# Tuning a nanobody against a Lacticaseibacillus flavodoxin domain

The surface this nanobody covers spans helices, strands and loops of a flavodoxin domain-containing protein from Lacticaseibacillus. It includes a loop rich in serine and threonine, a tryptophan, a cluster of basic side chains and a largely hydrophobic helix.

Target sequence: MAKCLIVYTSQTGFTQQYALWIARQLHCEVVDSKFITRTELQNARLVVYGGHLLWGRKVSGFSRFYRRYAEVLPEHLLVFGTGMLAQSELDLDRVWAHSFAGCTVAPQFFYFRGQVDPKALPVRLRLVFHWTQYFASATAPQPPNAASITPLLVAATQLDDLGLLEGD

Starting nanobody: EVQLVESGGGLVQPGGSLRLSCAASGFTFSSMYMSWVRQAPGKGLEWVATIEDDGNDTDYVDSVKGRFTISRDNAKKSLYLQMNSLRAEDTAVYYCAKEVGEGRILFYRGQGTLVTVSS

Backbone model:
């Protein structure tokens, strides 16, 4: 596998957990977006960016990341969003309009579902849980699932197999 | 303890303006994305706007784009919503929201401030 770097923005463990699962399968380095450097991005042949979907439409942190580093990003960019909506409830046109409209090179986008188990939260946060719920899915809650990353792994492997991660 | 206190609501005529404020405490405000959400009478919560932690990136629901401006003052731990060209459909209780967990299922909000747009 050509050199791959996973950059993520996360306030909790969901996006990071998916980033770590991808990294294990692709043998990539993982870096929090707050600590990524221009040099690390210049040396990568594939960059994967992960963030949760704010309100079902905006990949958190991506606009800032792209604005700062667009000129040094490699040709191929994979982006994943995380959220609790079912895939069928996600409005991909809105995700694109709110997340990627400013990109000169269109990324490939993947969506990974996850929901916080209320019983795993600190007691104080559980007491506010139903007061803060918004955009509840029409389907039953589901925990993060490592199998969800398979389409991204396939895309990364296909790019490598086709020789599209060669640096020039 | 996380606290969010909204203010600035009131009665205003169509075409008018209001500026909402949110005073935040109990967390590192400057490291958090902040949002405004609203609830119209008899409706569910609707996301209105989000601002990134340093204030450089904003996002809005289509129905308020161009009319509403979200801003923040990290030194004062305050979030703002400037609402211009108000319409009757903007009538709602407005809440300042801090995300707690990934996804929109968990966030803190205050008790809200009522905006009524009426002739």
């Amino acid at each position: 596998m050509a050199k791959c770097l996973i950059v993520y923005t996360s306030q909790t463990g969901f996006t990071q957990q998916y980033a770590l699962w991808i990294a294990r399968q692709l043998h990539c380095e993982v870096v929090d977006s707050k600590f990524i450097t221009r040099t690390e991005l210049q040396n990568a042949r594939l960059v994967v960016y992960g963030g949760h979907l704010l309100w079902g439409r905006k990949v958190s942190g991506f606009s800032r990341f792209y604005r700062r580093y667009a000129e040094v990003l490699p040709e191929h960019l994979l982006v994943f969003g995380t959220g609790m909506l079912a895939q069928s409830e996600l409005d991909l046109d809105r995700v694109w309009a709110h997340s990627f409209a400013g990109c000169t090179v269109a990324p490939q986008f993947f969506y990974f579902r996850g929901q916080v188990d209320p019983k795993a939260l600190p007691v104080r946060l559980r007491l506010v849980f139903h007061w803060t719920q918004y955009f509840a899915s029409a389907t039953a809650p589901q925990p993060p699932n490592a199998a969800s990353i398979t389409p991204l792994l396939v895309a990364a492997t296909q790019l490598d197999d086709l020789g599209l991660l060669e640096g020039d | 303890e996380v606290q969010l206190v909204e203010s600035g609501g009131g009665l205003v005529q169509p075409g008018g303006s209001l500026r909402l404020s949110c005073a935040a405490s109990g967390f590192t405000f400057s490291s958090m994305y902040m949002s405004w959400v609203r609830q119209a009478p008899g409706k569910g919560l609707e996301w209105v706007a989000t601002i990134e932690d340093d204030g450089n990136d904003t996002d809005y629901v289509d129905s308020v784009k161009g009319r509403f401006t979200i801003s923040r003052d990290n030194a004062k731990k305050s979030l703002y919503l400037q609402m211009n060209s108000l319409r009757a459909e903007d009538t709602a209780v407005y809440y300042c929201a801090k995300e707690v967990g990934e996804g929109r299922i968990l966030f803190y909000r205050g008790q809200g401030t009522l905006v009524t747009v009426s002739s």

None of these binders was made or assayed, so structures and outcomes alike are computed. Residues are numbered sequentially along each chain, without an antibody numbering scheme. Each variant is built on and compared with the reference, the best design so far.

## G101A and I105T

Is predicted binding stronger or weaker with G101A and I105T? Neither; it is about equal. In the binder's CDR3 loop, position 101 loses a faint touch on target T12, and threonine only grazes target M84, where isoleucine packed. The pose shifts and binder G103 gains a backbone hydrogen bond with M84, perhaps compensating. Neither mutation is kept.

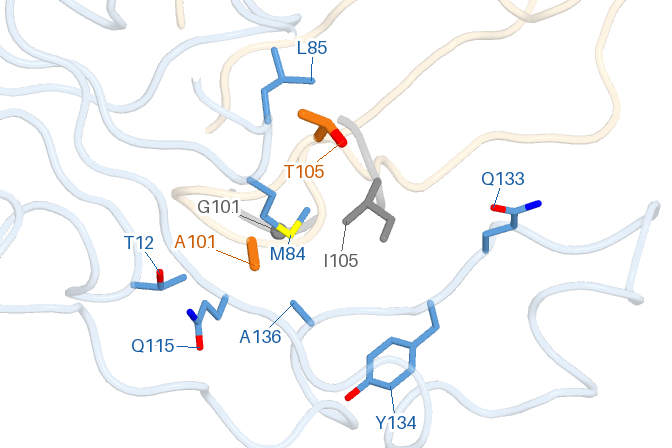
G101A and I105T near target T12 and M84, with old side chains gray, new ones orange and target residues blue. Here and below, any dashes link polar atoms that lie close in one sampled model; the discussion ignores those that don't recur across predictions.

## E99W

Does E99W improve recognition of the target? No, predicted recognition worsens. This CDR3 glutamate only brushes target H52 and L54. With tryptophan, the binder cannot be placed reliably, so there are no new contacts to explain the loss.

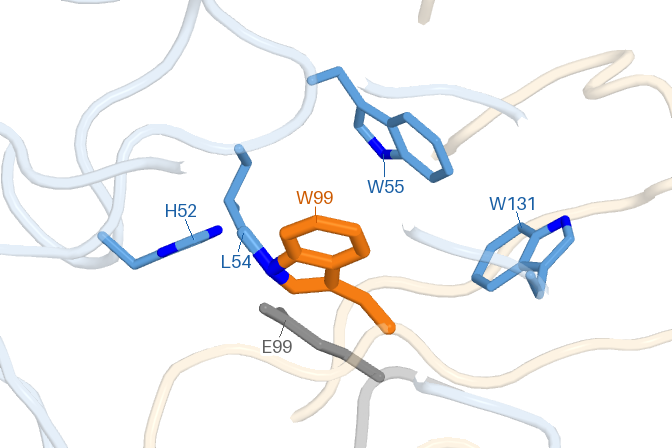
E99W beside target H52, L54 and W55.

## R104S and I105M

Would you expect R104S and I105M to help the binder engage? Yes, they are predicted to help greatly. The pose shifts and CDR3 changes partners: position 104 moves from target W55 to V116, and position 105 from target M84 to W55. Flexible, nonpolar methionine may suit the tryptophan ring better than arginine, though neither mutation is tested alone. This becomes the reference.

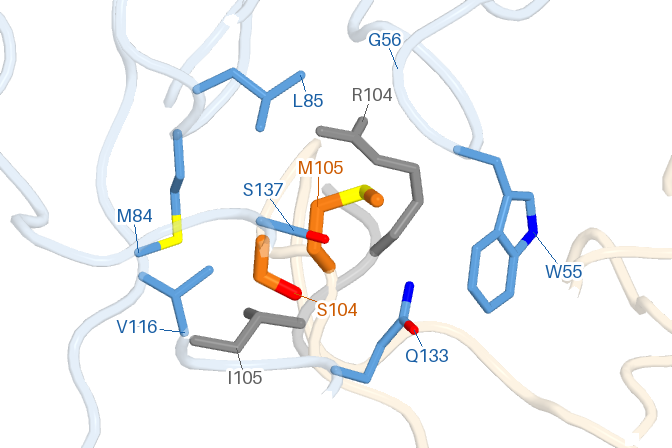
R104S and I105M among target W55, M84 and V116.

## Y33D and G101L

Is binding preserved with Y33D and G101L? No, it is predicted to fall. In CDR1, tyrosine rests against target L54 and S60 and hydrogen-bonds to the G61 backbone, while aspartate keeps only L54. The CDR3 leucine adds packing with target T12 and V116, so losing the ring is a plausible, unproven cause.

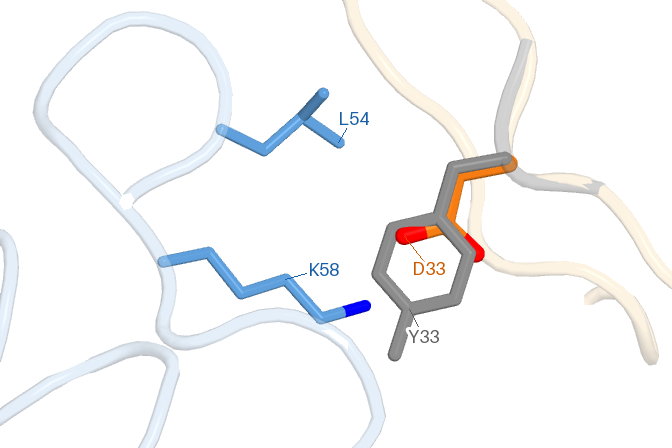
Y33D near target L54 and K58, with the old binder laid onto the new pose.

## Y108H

Would Y108H make a stronger or weaker binder? Neither; modelled binding is comparable. The CDR3 tyrosine lies against target L125, whereas histidine merely skims T132. That packing seems dispensable here, but the reference keeps tyrosine.

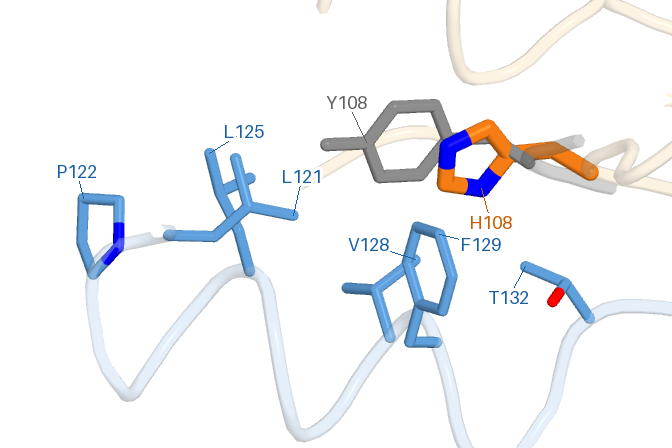
Y108H near target L125 and T132.

## S35W

Suppose S35W goes in: what happens to binding? It is predicted to decrease. The CDR1 serine both touches and hydrogen-bonds to target W55. Tryptophan contacts target L54 and W55 but loses that bond, and binder D57 loses its salt bridge to target R67. A small polar group seems to fit better.

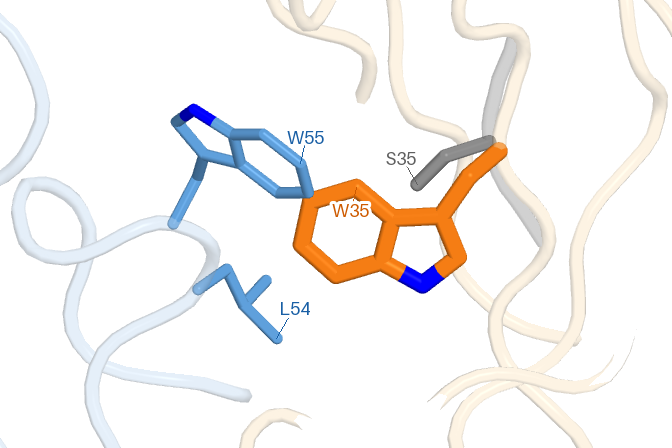
S35W beside target L54 and W55.

## G101S and Y108F

Stronger or weaker: which describes G101S with Y108F? Weaker, by prediction. Serine makes only glancing contacts, and phenylalanine retains the tyrosine's packing with target L125. Nearby, binder E102 loses a hydrogen bond to the backbone of target F14. That may matter, but it cannot be pinned on either CDR3 mutation.

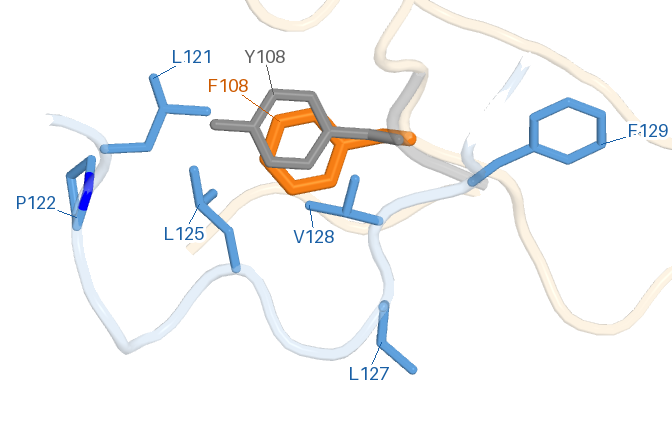
Y108F near target L125, V128 and F129.

## M32S

Does M32S improve recognition? Yes, computed recognition improves. The CDR1 methionine hardly reaches target Q11, and serine has no lasting contact, so the benefit is probably indirect. Binder Y33, E52 and L106 gain packing with target Q11, L54 and F129 respectively, although E52 loses its salt bridge to target R64. This is the new reference.

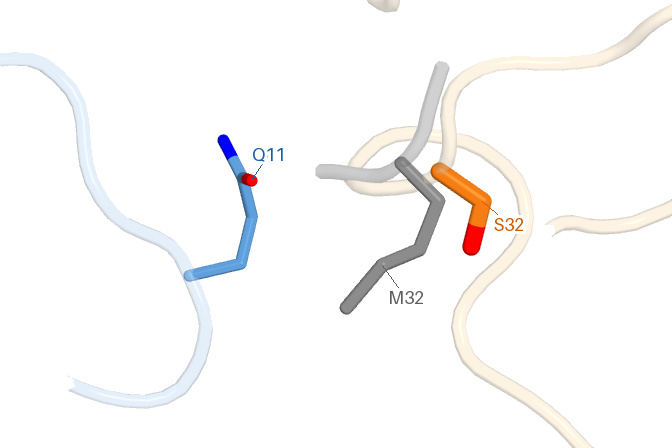
M32S beside target Q11.

## E99S

Should E99S help the binder engage? No, it is predicted to hinder engagement severely. In the current reference, this CDR3 glutamate presses against target H52 and hydrogen-bonds to it. Serine holds no steady contact, probably because it is too short to reach the histidine. Binder S104 also lets go of target V116.

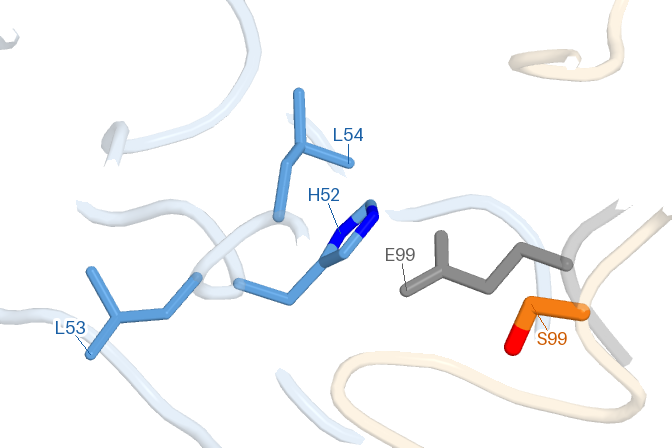
E99S near target H52, L53 and L54.

## D57I and Y108I

Is binding preserved with D57I and Y108I? No, predicted binding drops sharply. The CDR2 aspartate lies against target R64 and forms a salt bridge with R67, while uncharged isoleucine meets S63 instead. In CDR3, contact with target L125 fades. Lost charge pairing is a likely contributor, though the two effects are not separated.

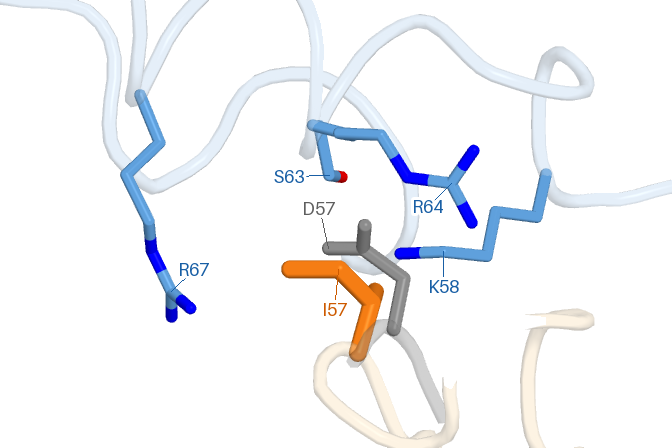
D57I among target S63, R64 and R67.

## T50Q and E102W

Would T50Q with E102W give a stronger or weaker binder? A far weaker one, as modelled. Binder E102 in CDR3 hydrogen-bonds to target S10, T12 and T15 and to the backbone from T12 through T15. Tryptophan trades this network for packing with target T12, F14, M84 and V116, probably a poor exchange at a site rich in hydrogen-bond donors. In CDR2, glutamine touches target L54 but loses threonine's bond to W55, which may also cost.

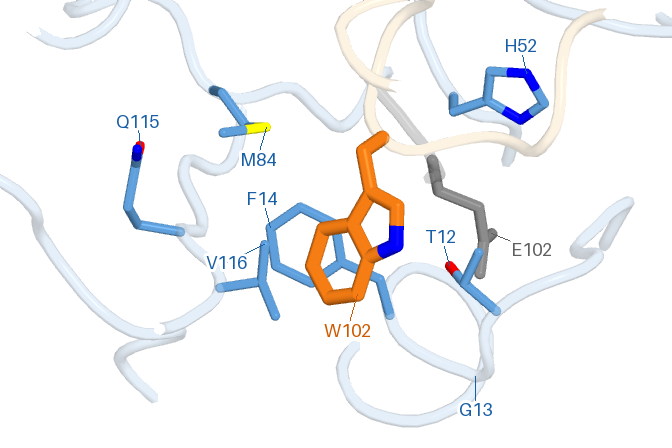
E102W among target T12, F14, M84 and V116.

## S35D and E99L

What happens to binding if S35D and E99L go in? It is expected to decrease. Aspartate keeps serine's hydrogen bond and packing with target W55. Leucine also settles against W55, giving up glutamate's bond to target H52, while binder T50 loses its bond to W55. The added nonpolar contact apparently fails to repay these losses.

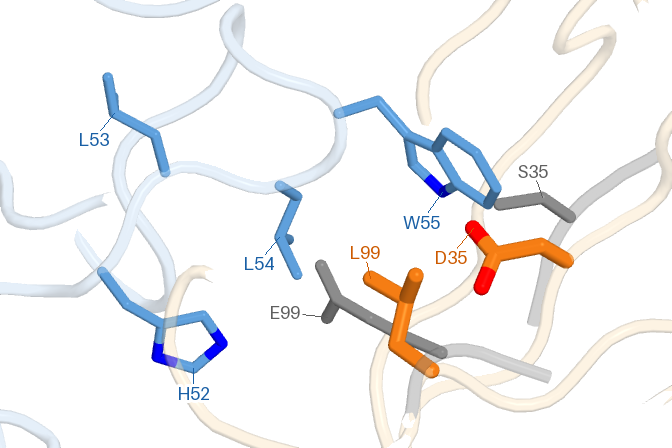
S35D and E99L near target H52 and W55.

## D54S and E99F

Is binding stronger or weaker with D54S and E99F? Much weaker, the prediction says. The mutations remove a CDR2 aspartate that pairs with target R64 and the glutamate that bonds to target H52. No trustworthy pose emerges, so what the replacements do is unknown.

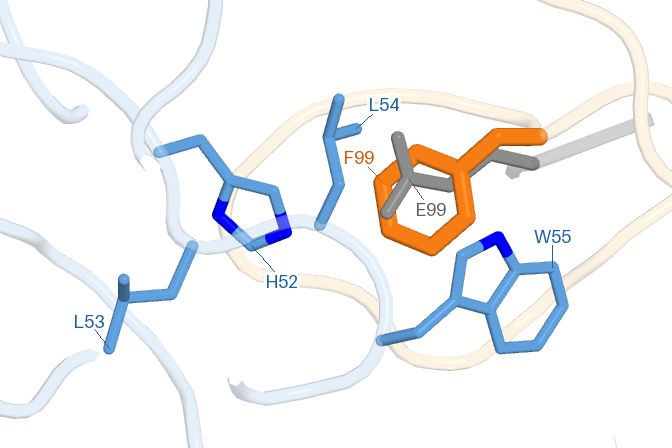
E99F near target H52, L54 and W55.

## E99T and L106I

Do E99T and L106I improve recognition? No, predicted recognition is far worse. Threonine leans on target W55 instead of bonding to H52. Isoleucine keeps leucine's contact with target F129 and adds V116. Given the E99S result, position 99 is the likelier cause in this CDR3 pair.

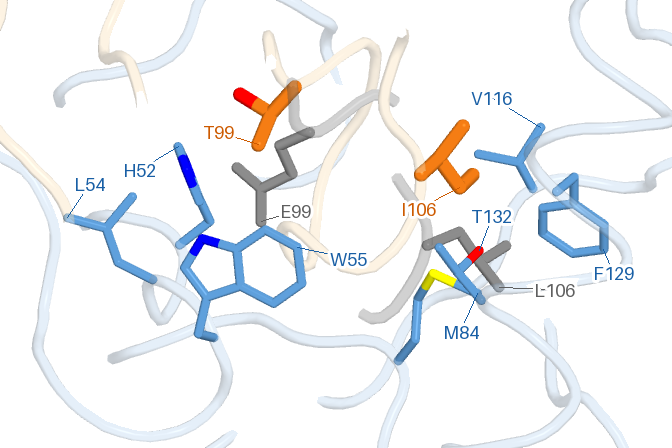
E99T and L106I with target H52, W55, V116 and F129.

## N56I and S104L

Would you expect N56I and S104L to aid engagement? Yes, they are predicted to help. Position 56 in CDR2 only grazes target R67 before and after. Position 104 in CDR3 stays against target V116, where leucine may be the better hydrophobic match. Binder D54 also gains a salt bridge to target R67, and binder D57 gains packing with target S63. The pair shares the credit and is carried forward.

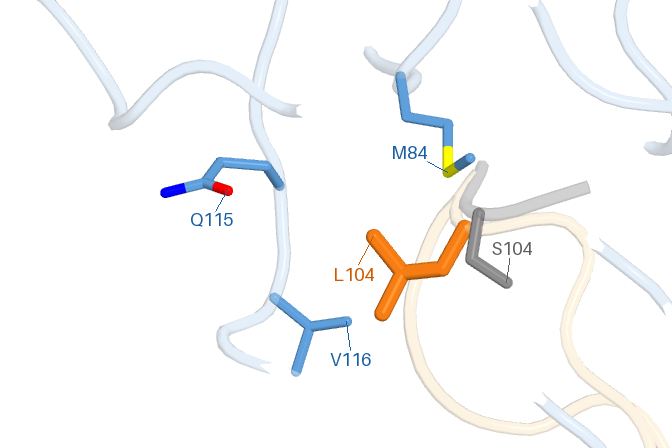
S104L near target M84, Q115 and V116.

## T50Y and D59Q

Does binding hold up with T50Y and D59Q? No, computed binding is greatly reduced. Tyrosine spreads over target L54, W55 and K58 but lacks threonine's hydrogen bond to W55. Glutamine still touches target H98, yet loses aspartate's bond to it and the contact with K58. This part of CDR2 seems to prefer short polar side chains.

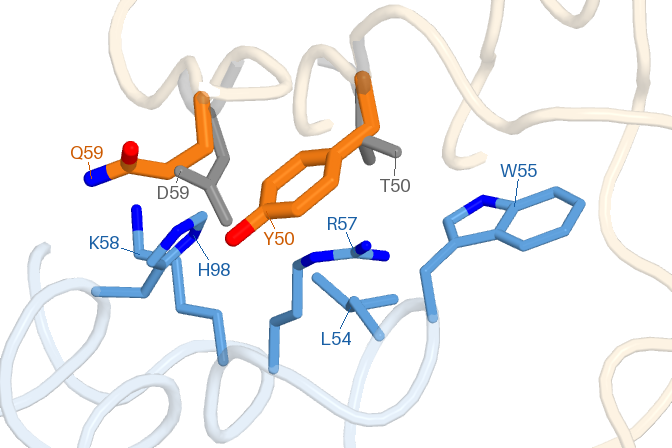
T50Y and D59Q among target L54, W55, K58 and H98.

## The final design: M32S, N56I, R104L and I105M

The best design overall is the N56I and S104L variant, which also carries M32S and I105M. It is predicted to bind far better than the start, with a confidently modelled interface.

Final sequence: EVQLVESGGGLVQPGGSLRLSCAASGFTFSSSYMSWVRQAPGKGLEWVATIEDDGIDTDYVDSVKGRFTISRDNAKKSLYLQMNSLRAEDTAVYYCAKEVGEGLMLFYRGQGTLVTVSS

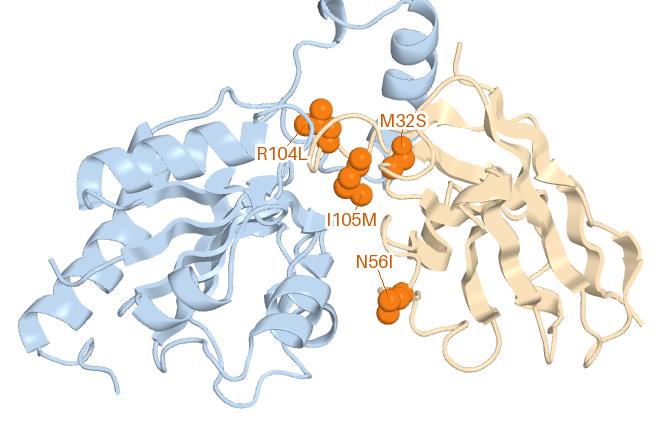
The final complex, with the target pale blue, the binder pale orange and side chains that differ from the start as orange spheres.

## What this target wants

The predictions favor glutamate at binder positions 99 and 102, the first bonding to target H52 and the second to the stretch from target S10 to T15. Every variant replacing E99 fares worse, whether the substitute is small, aliphatic or aromatic. They also favor an acidic CDR2, with binder D53, D54 and D57 facing the target's R64 and R67 patch, and binder D59 bonding to target H98.

Around target W55, the favored arrangement combines small hydrogen-bonding residues, binder S35 and T50, with hydrophobic ones, binder V37, W47, M105 and F107. Binder Y33 supplies a ring against target L54, while leucines at 104 and 106 meet target V116 and F129. Serine is preferred to methionine at binder position 32, and position 108 tolerates histidine.

The predictions argue against adding bulk at binder positions 35 and 50, or trading the paired acidic side chains for extra packing, though much of that evidence comes from double mutations.